Engineer: The target is a DUF1090 domain-containing protein from Snodgrassella.

Target sequence: MNYSRTLEGTLLALALSATFSAIAADNWQTCKEKQQQIEKQLQYARANNNQKQINRLNIQKTDIAQNCSNEDLRQKYTQKIDKLTNKINENQRKLDKAQAKGDIDKVTDLQNKLNENKAKLQQAKQNFARFEQAAKQ

Starting nanobody, numbered sequentially along the chain: QVQLVESGGGLVQPGGSLRLSCAASGFTLSDYNMYWVRQAPGKGPEWLSHMSKKDGSTKYTDSVKGRFTISRDNAKNTLYLQMNSLKPDDTAVYYCVAPNFENIGDTYWGQGTQVTVSS

Predicted complex (target, then binder):
Amino acid sequence: MNYSRTLEGTLLALALSATFSAIAADNWQTCKEKQQQIEKQLQYARANNNQKQINRLNIQKTDIAQNCSNEDLRQKYTQKIDKLTNKINENQRKLDKAQAKGDIDKVTDLQNKLNENKAKLQQAKQNFARFEQAAKQ
Amino acid sequence: QVQLVESGGGLVQPGGSLRLSCAASGFTLSDYNMYWVRQAPGKGPEWLSHMSKKDGSTKYTDSVKGRFTISRDNAKNTLYLQMNSLKPDDTAVYYCVAPNFENIGDTYWGQGTQVTVSS
């Protein structure tokens, strides 16, 4: 069975928070989710008596409480999506030019780049939709 | 190479004043919410003051409000803490700290400067 044991918490809670494992790489987290991540890291640091890490995490916890805003995060995530969209549009324009010139190597490279960026945009839109749903909570 | 270096600590009598400096290198101070944090013997670190990266606004914990002032000189990439009306309870190692809640692993601490308030 290839699923991680998400059961270490509760089965229902892990099912509702299965999206957290997907958020670790890209920071599409809400302020509350960032706080929850810090609390988990604090538990680990305390269990290992890692005082330097405990001190570091406690200041980050304070910083989130004082300075994190979901509206600011939304603007940041929207800007990431806008940048990907603009990159796709520019790649499409370059591809059209390369096709008109018959530059086969350039067409192949640009097609691959376009496909990569479209996949990234699709993933970013999914991550943003998850963020918006979590931010309502 | 990122580095924070505190200076300006020392021995001072109750009621006295000190000005702490924190010189940053390898990054720009105004990109971070910058904190002054102290750690008294046998206690955990206590944040005292911070300056927001967003608009430069400042906040203070109640125990230092009205006595301590955080400021920044962007041209020198240096953070300051003016400490007035010092009390024996202010005795601690003082750190400047640059947390980054968007990248949790990237919190920078200085090595600290000792402040001792004693008769």

Analyst: All the structures and binding outcomes here are computed; none has been measured.

Engineer: The first mutant is P99G, in the binder's CDR3, where the proline rests against the target's I59, Q60 and D63. I'm tempted to drop it from the panel. Would that mean missing a better binder?

Analyst: No, drop it; predicted binding declines sharply, and no reliable complex emerges. Glycine removes the side chain and loosens the backbone, probably costing both packing and loop shape. The starting design remains our template, the best design so far.

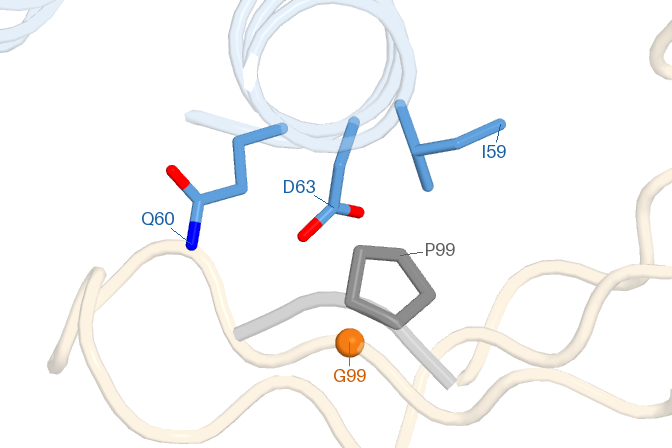
P99G near target I59, Q60 and D63, with the old side chain gray, the new one orange and target residues blue. These views use one predicted model apiece and draw its polar contacts as dashes; a bond that most other predictions lack is treated as absent in the text.

Engineer: Also in CDR3, E102 lies against the target's K76 and forms a salt bridge with it. Would E102R be a step backward for this binder?

Analyst: Yes, predicted binding worsens greatly, with no dependable pose. Reversing the charge likely turns an attraction to K76 into repulsion, so the glutamate stays.

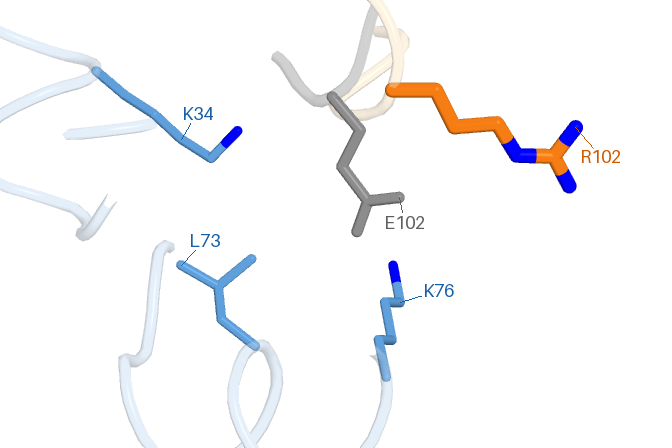
E102R with target K34, L73 and K76.

Engineer: N33 in CDR1 hydrogen-bonds to the target's D63 and touches both D63 and N67. Is binding gained or reduced with N33D?

Analyst: Heavily reduced, the prediction says, and the binder's placement becomes uncertain. Aspartate has nearly the shape of asparagine, but it swaps a hydrogen-bond donor for a negative charge, which D63 would probably repel.

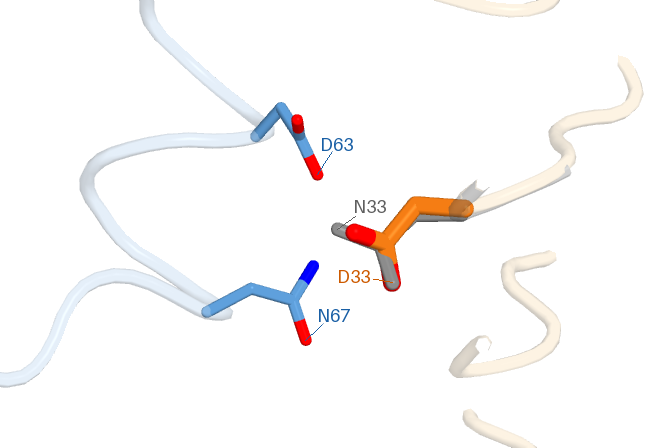
N33D laid onto the template's pose, beside target D63 and N67.

Engineer: Back to the binder's P99, which contacts target I59, Q60 and D63. If you tried P99V, what outcome for binding would you anticipate?

Analyst: A predicted improvement, so this becomes the template. Valine touches the same three residues, while the surroundings adjust. The binder's Y35 reaches target I59, its K59 hydrogen-bonds to Q66, and its F101 backbone bonds to D63. Meanwhile, binder H50 loses its bond to Q66, F101 leaves K34, and the I104 backbone lets go of Q60. My inference is that valine supplies the compact nonpolar bulk glycine lacks while letting the loop settle differently.

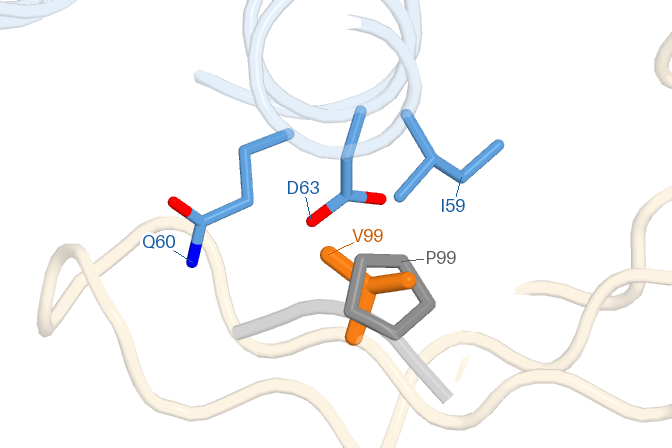
P99V with target I59, Q60 and D63.

Engineer: S52 in CDR2 only grazes the target's N67. Identify the impact of S52N on binding strength.

Analyst: Predicted strength is essentially unaffected, and the template keeps serine. The asparagine does hydrogen-bond to N67, and new bonds run from binder K59 to the Q66 backbone and from the binder's N103 backbone to Q60. But binder H50 and T107 lose their bonds to N67 and Q60, so the gains and losses may cancel.

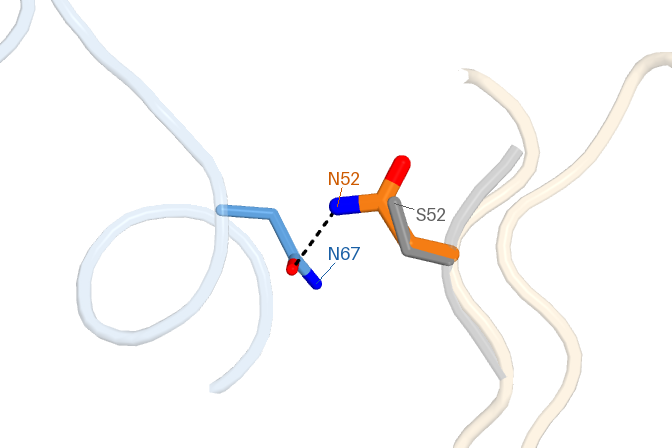
S52N with target N67.

Engineer: The template's H50, also in CDR2, hydrogen-bonds to target N67. If I leave H50T off the panel, am I missing a better binder?

Analyst: No, it is predicted to bind about the same, so we keep histidine. Threonine makes no lasting contact with the target, though the binder's K59 and N103 pick up the same bonds as in the previous mutant. The histidine's bond appears dispensable.

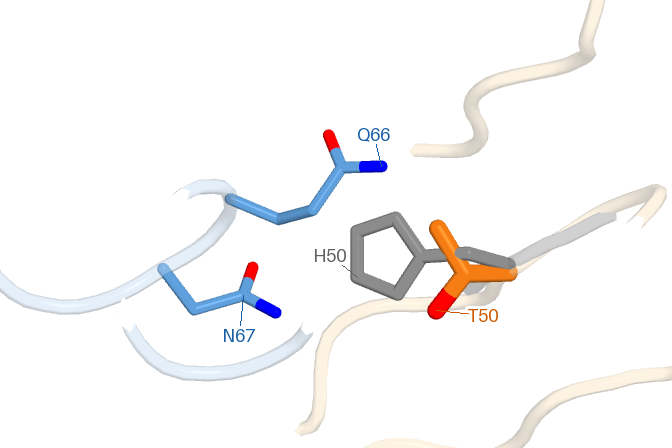
H50T with target Q66 and N67.

Engineer: F101 in CDR3 sits against target D63, I64, N67 and C68, and its backbone hydrogen-bonds to D63. Would F101Q be a step backward?

Analyst: Yes, modelled binding worsens. Glutamine hydrogen-bonds to D63 but gives up the ring's packing and the backbone bond. Binder H50 regains its bond to Q66, while K59 loses its own, and E102 and W109 ease off target K76 and I59. A flexible polar chain is probably a poor substitute for a broad ring over I64 and C68.

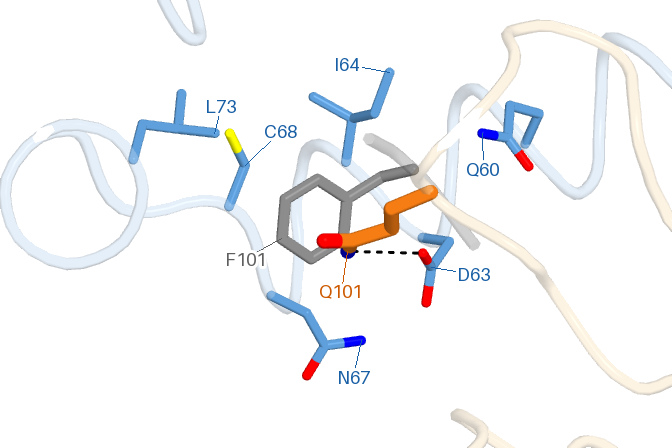
F101Q with target Q60, D63, I64, N67, C68 and L73.

Engineer: The binder's Y35, at the end of CDR1, lies against target I59 and D63 and hydrogen-bonds to D63 and N67. Does Y35N gain or reduce binding?

Analyst: It greatly reduces predicted binding, leaving no convincing arrangement of the two proteins. Asparagine can form hydrogen bonds, but it is probably too short to reach the tyrosine's partners, and it has no ring to set against I59.

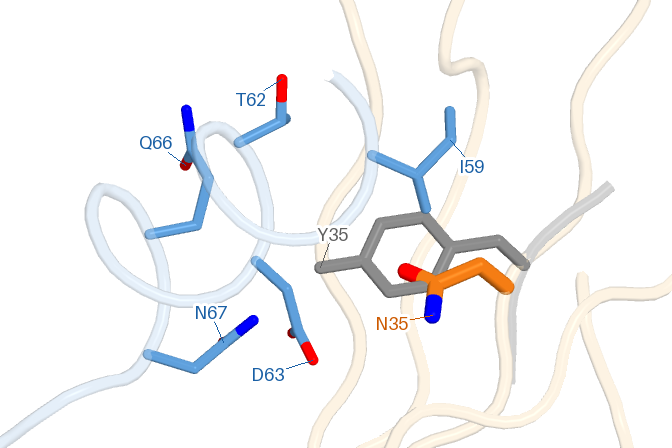
Y35N with target I59, T62, D63, Q66 and N67.

Engineer: The template's V99 nestles against target I59, Q60 and D63. What would you anticipate from V99H?

Analyst: A steep predicted decline, with no trustworthy docking. Histidine is larger and more polar, and likely crowds a space that valine fits. Together with glycine, it suggests a narrow range of acceptable sizes.

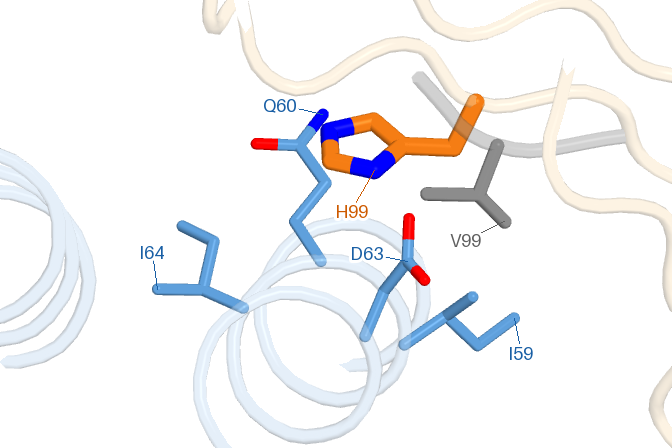
V99H with target I59, Q60, D63 and I64.

Engineer: Return to binder F101, with its ring on target D63, I64, N67 and C68 and its backbone bonded to D63. What impact does F101Y have on binding strength?

Analyst: Predicted strength increases, and the template now carries both P99V and F101Y. Tyrosine preserves all those contacts. Binder H50 switches its hydrogen bond from N67 to Q66, K59 bonds to the Q66 backbone, and I104 reaches K34. The added hydroxyl has no evident bonding partner, so the contacts don't fully explain the gain; the interface may simply seat better.

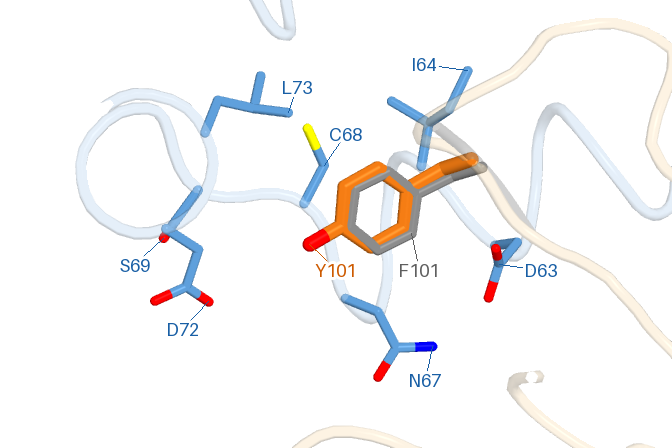
F101Y with target D63, I64, N67, C68, S69, D72 and L73.

Engineer: Binder Y35 still touches target I59 and D63 and bonds to D63 and N67. I'm inclined to skip Y35L. Would I be passing over a better binder?

Analyst: No, skip it; predicted binding falls a long way. Leucine just brushes I59 and cannot make either hydrogen bond. Binder V37 now meets I59, and H50 leaves Q66 to bond with D63 and N67, but N33 loses touch with N67. Given asparagine's result too, this position seems to need tyrosine's combination of reach, ring and hydroxyl.

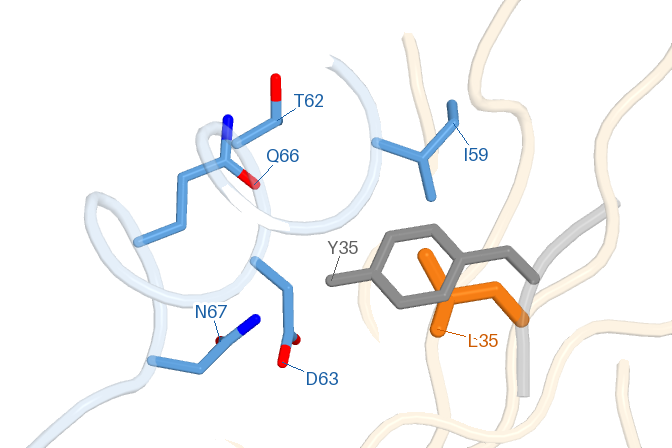
Y35L with target I59, T62, D63, Q66 and N67.

Engineer: The template's Y101 covers target D63, I64, N67 and C68, with a backbone bond to D63. Would Y101H set the binder back?

Analyst: Yes, binding is predicted to worsen. Histidine keeps the backbone bond, adds another bond to D63, and still touches I64, N67 and C68. However, binder H50 moves from Q66 to N67, and K59 releases the Q66 backbone. The smaller, more polar ring probably fills the site less well, despite the extra hydrogen bond.

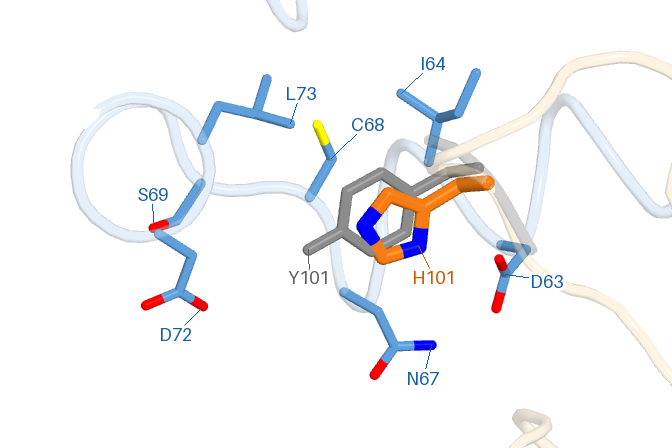
Y101H with target D63, I64, N67, C68, S69, D72 and L73.

Engineer: And with Y101S, replacing that same ring over target D63, I64, N67 and C68, is binding gained or reduced?

Analyst: Reduced, according to the prediction. Serine retains the backbone bond to D63, but its only packing partner is I64, and binder H50 again trades Q66 for N67. A hydroxyl without the ring presumably leaves too much of the patch uncovered.

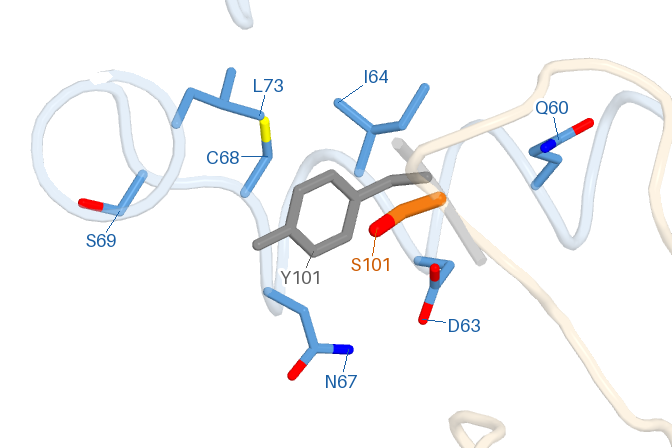
Y101S with target Q60, D63, I64, N67, C68, S69 and L73.

Engineer: Suppose you try V99K, where the binder's valine meets target I59, Q60 and D63. What outcome do you expect?

Analyst: A large predicted decline, without a credible binding pose. Lysine could in principle pair with D63, but its long, charged chain probably cannot fit where a compact nonpolar one sits. Valine stays.

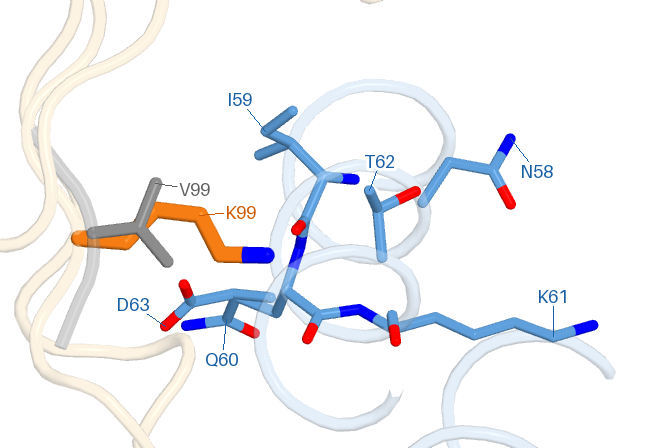
V99K laid onto the template's pose, among target N58, I59, Q60, K61, T62 and D63.

Engineer: N33D comes up again, now on the template with V99 and Y101. Binder N33 still bonds to target D63 and touches D63 and N67. How does it affect binding strength here?

Analyst: Predicted strength decreases drastically, and again no clear pose is found. The same result on both backgrounds supports a local cause, most likely two carboxylates facing each other.

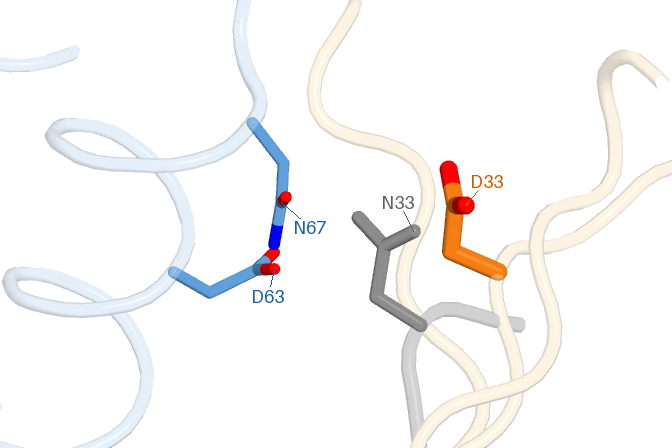
N33D with target D63 and N67.

Engineer: Y101L replaces the binder ring that spans target D63, I64, N67 and C68, at the residue whose backbone bonds to D63. Would dropping it mean missing a better binder?

Analyst: No, predicted binding declines severely. Leucine touches all four residues but loses the backbone bond. Binder H50 gains a bond to N67 and the I104 backbone one to Q60, but H50 stops packing against Q66, K59 releases the Q66 backbone, and the E102 backbone releases K34. Leucine is the only residue tried here with no hydrogen bond to D63, which may be why it costs more than histidine or serine.

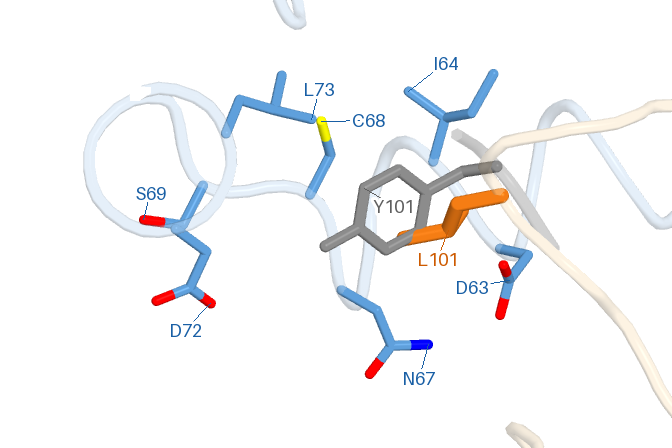
Y101L with target D63, I64, N67, C68, S69, D72 and L73.

Engineer: K54 in CDR2 rests against the target's D72 and makes a salt bridge with it. Would K54Y be a step backward?

Analyst: Yes, computed binding worsens. Tyrosine only skims N67 and D72, and binder H50 loses its hold on Q66. An uncharged ring cannot replace the salt bridge, which is the likely cause.

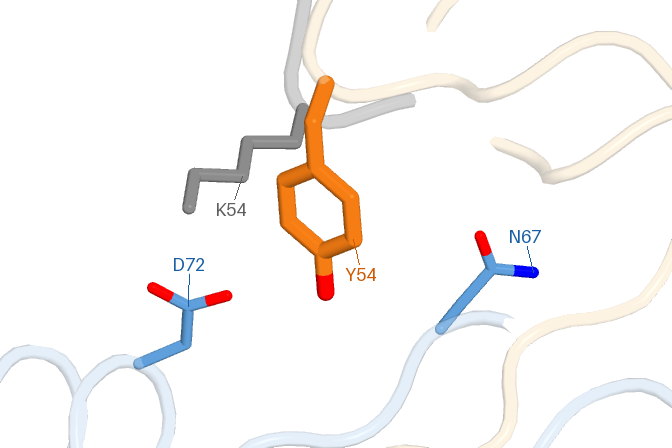
K54Y with target N67 and D72.

Engineer: With N33Y, at the binder asparagine that bonds to target D63 and touches D63 and N67, is binding gained or reduced?

Analyst: Greatly reduced in the prediction, which yields no well-defined complex. Tyrosine can donate a hydrogen bond, but is probably too bulky here. Alongside aspartate, it suggests this position needs a small, neutral donor.

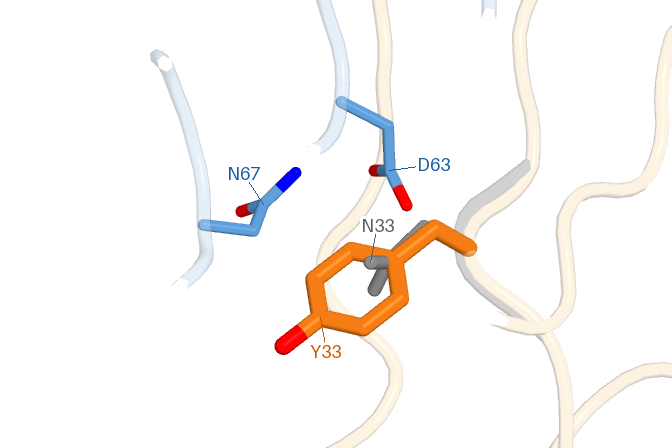
N33Y laid onto the template's pose, beside target D63 and N67.

Engineer: Which design comes out best overall?

Analyst: The one carrying P99V and F101Y. It is predicted to bind far better than the starting nanobody, though its modelled interface is only moderately certain.

Final sequence: QVQLVESGGGLVQPGGSLRLSCAASGFTLSDYNMYWVRQAPGKGPEWLSHMSKKDGSTKYTDSVKGRFTISRDNAKNTLYLQMNSLKPDDTAVYYCVAVNYENIGDTYWGQGTQVTVSS

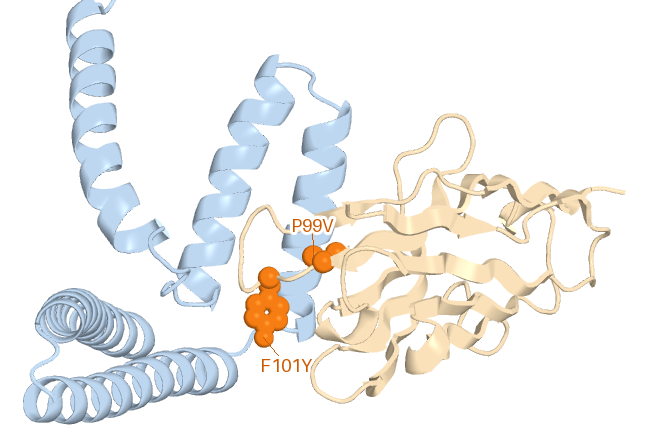
The whole final complex, with the target pale blue, the binder pale orange and the side chains changed by P99V and F101Y as orange spheres.

Engineer: So what does this target want from a binder?

Analyst: The predictions favor a close fit around the target's helical stretch from I59 to N67, centered on D63. On the binder, that means a small neutral donor at 33, tyrosine at 35, a compact nonpolar side chain at 99, preferably valine, and a large aromatic ring at 101, preferably tyrosine, with its backbone bonded to D63. They also favor complementary charges on either side: binder K54 for target D72, and binder E102 near target K76.

Binder positions 50 and 52 tolerate the edits tried, without predicted benefit. Binder I104, T107 and W109 also contact the target, but are untested. The predictions argue against negative charge or bulk at 33, shortening 35, glycine or large polar residues at 99, shrinking the ring at 101, removing the charge at 54 and reversing it at 102. An added hydrogen bond is not enough for a predicted gain when packing or other bonds are lost.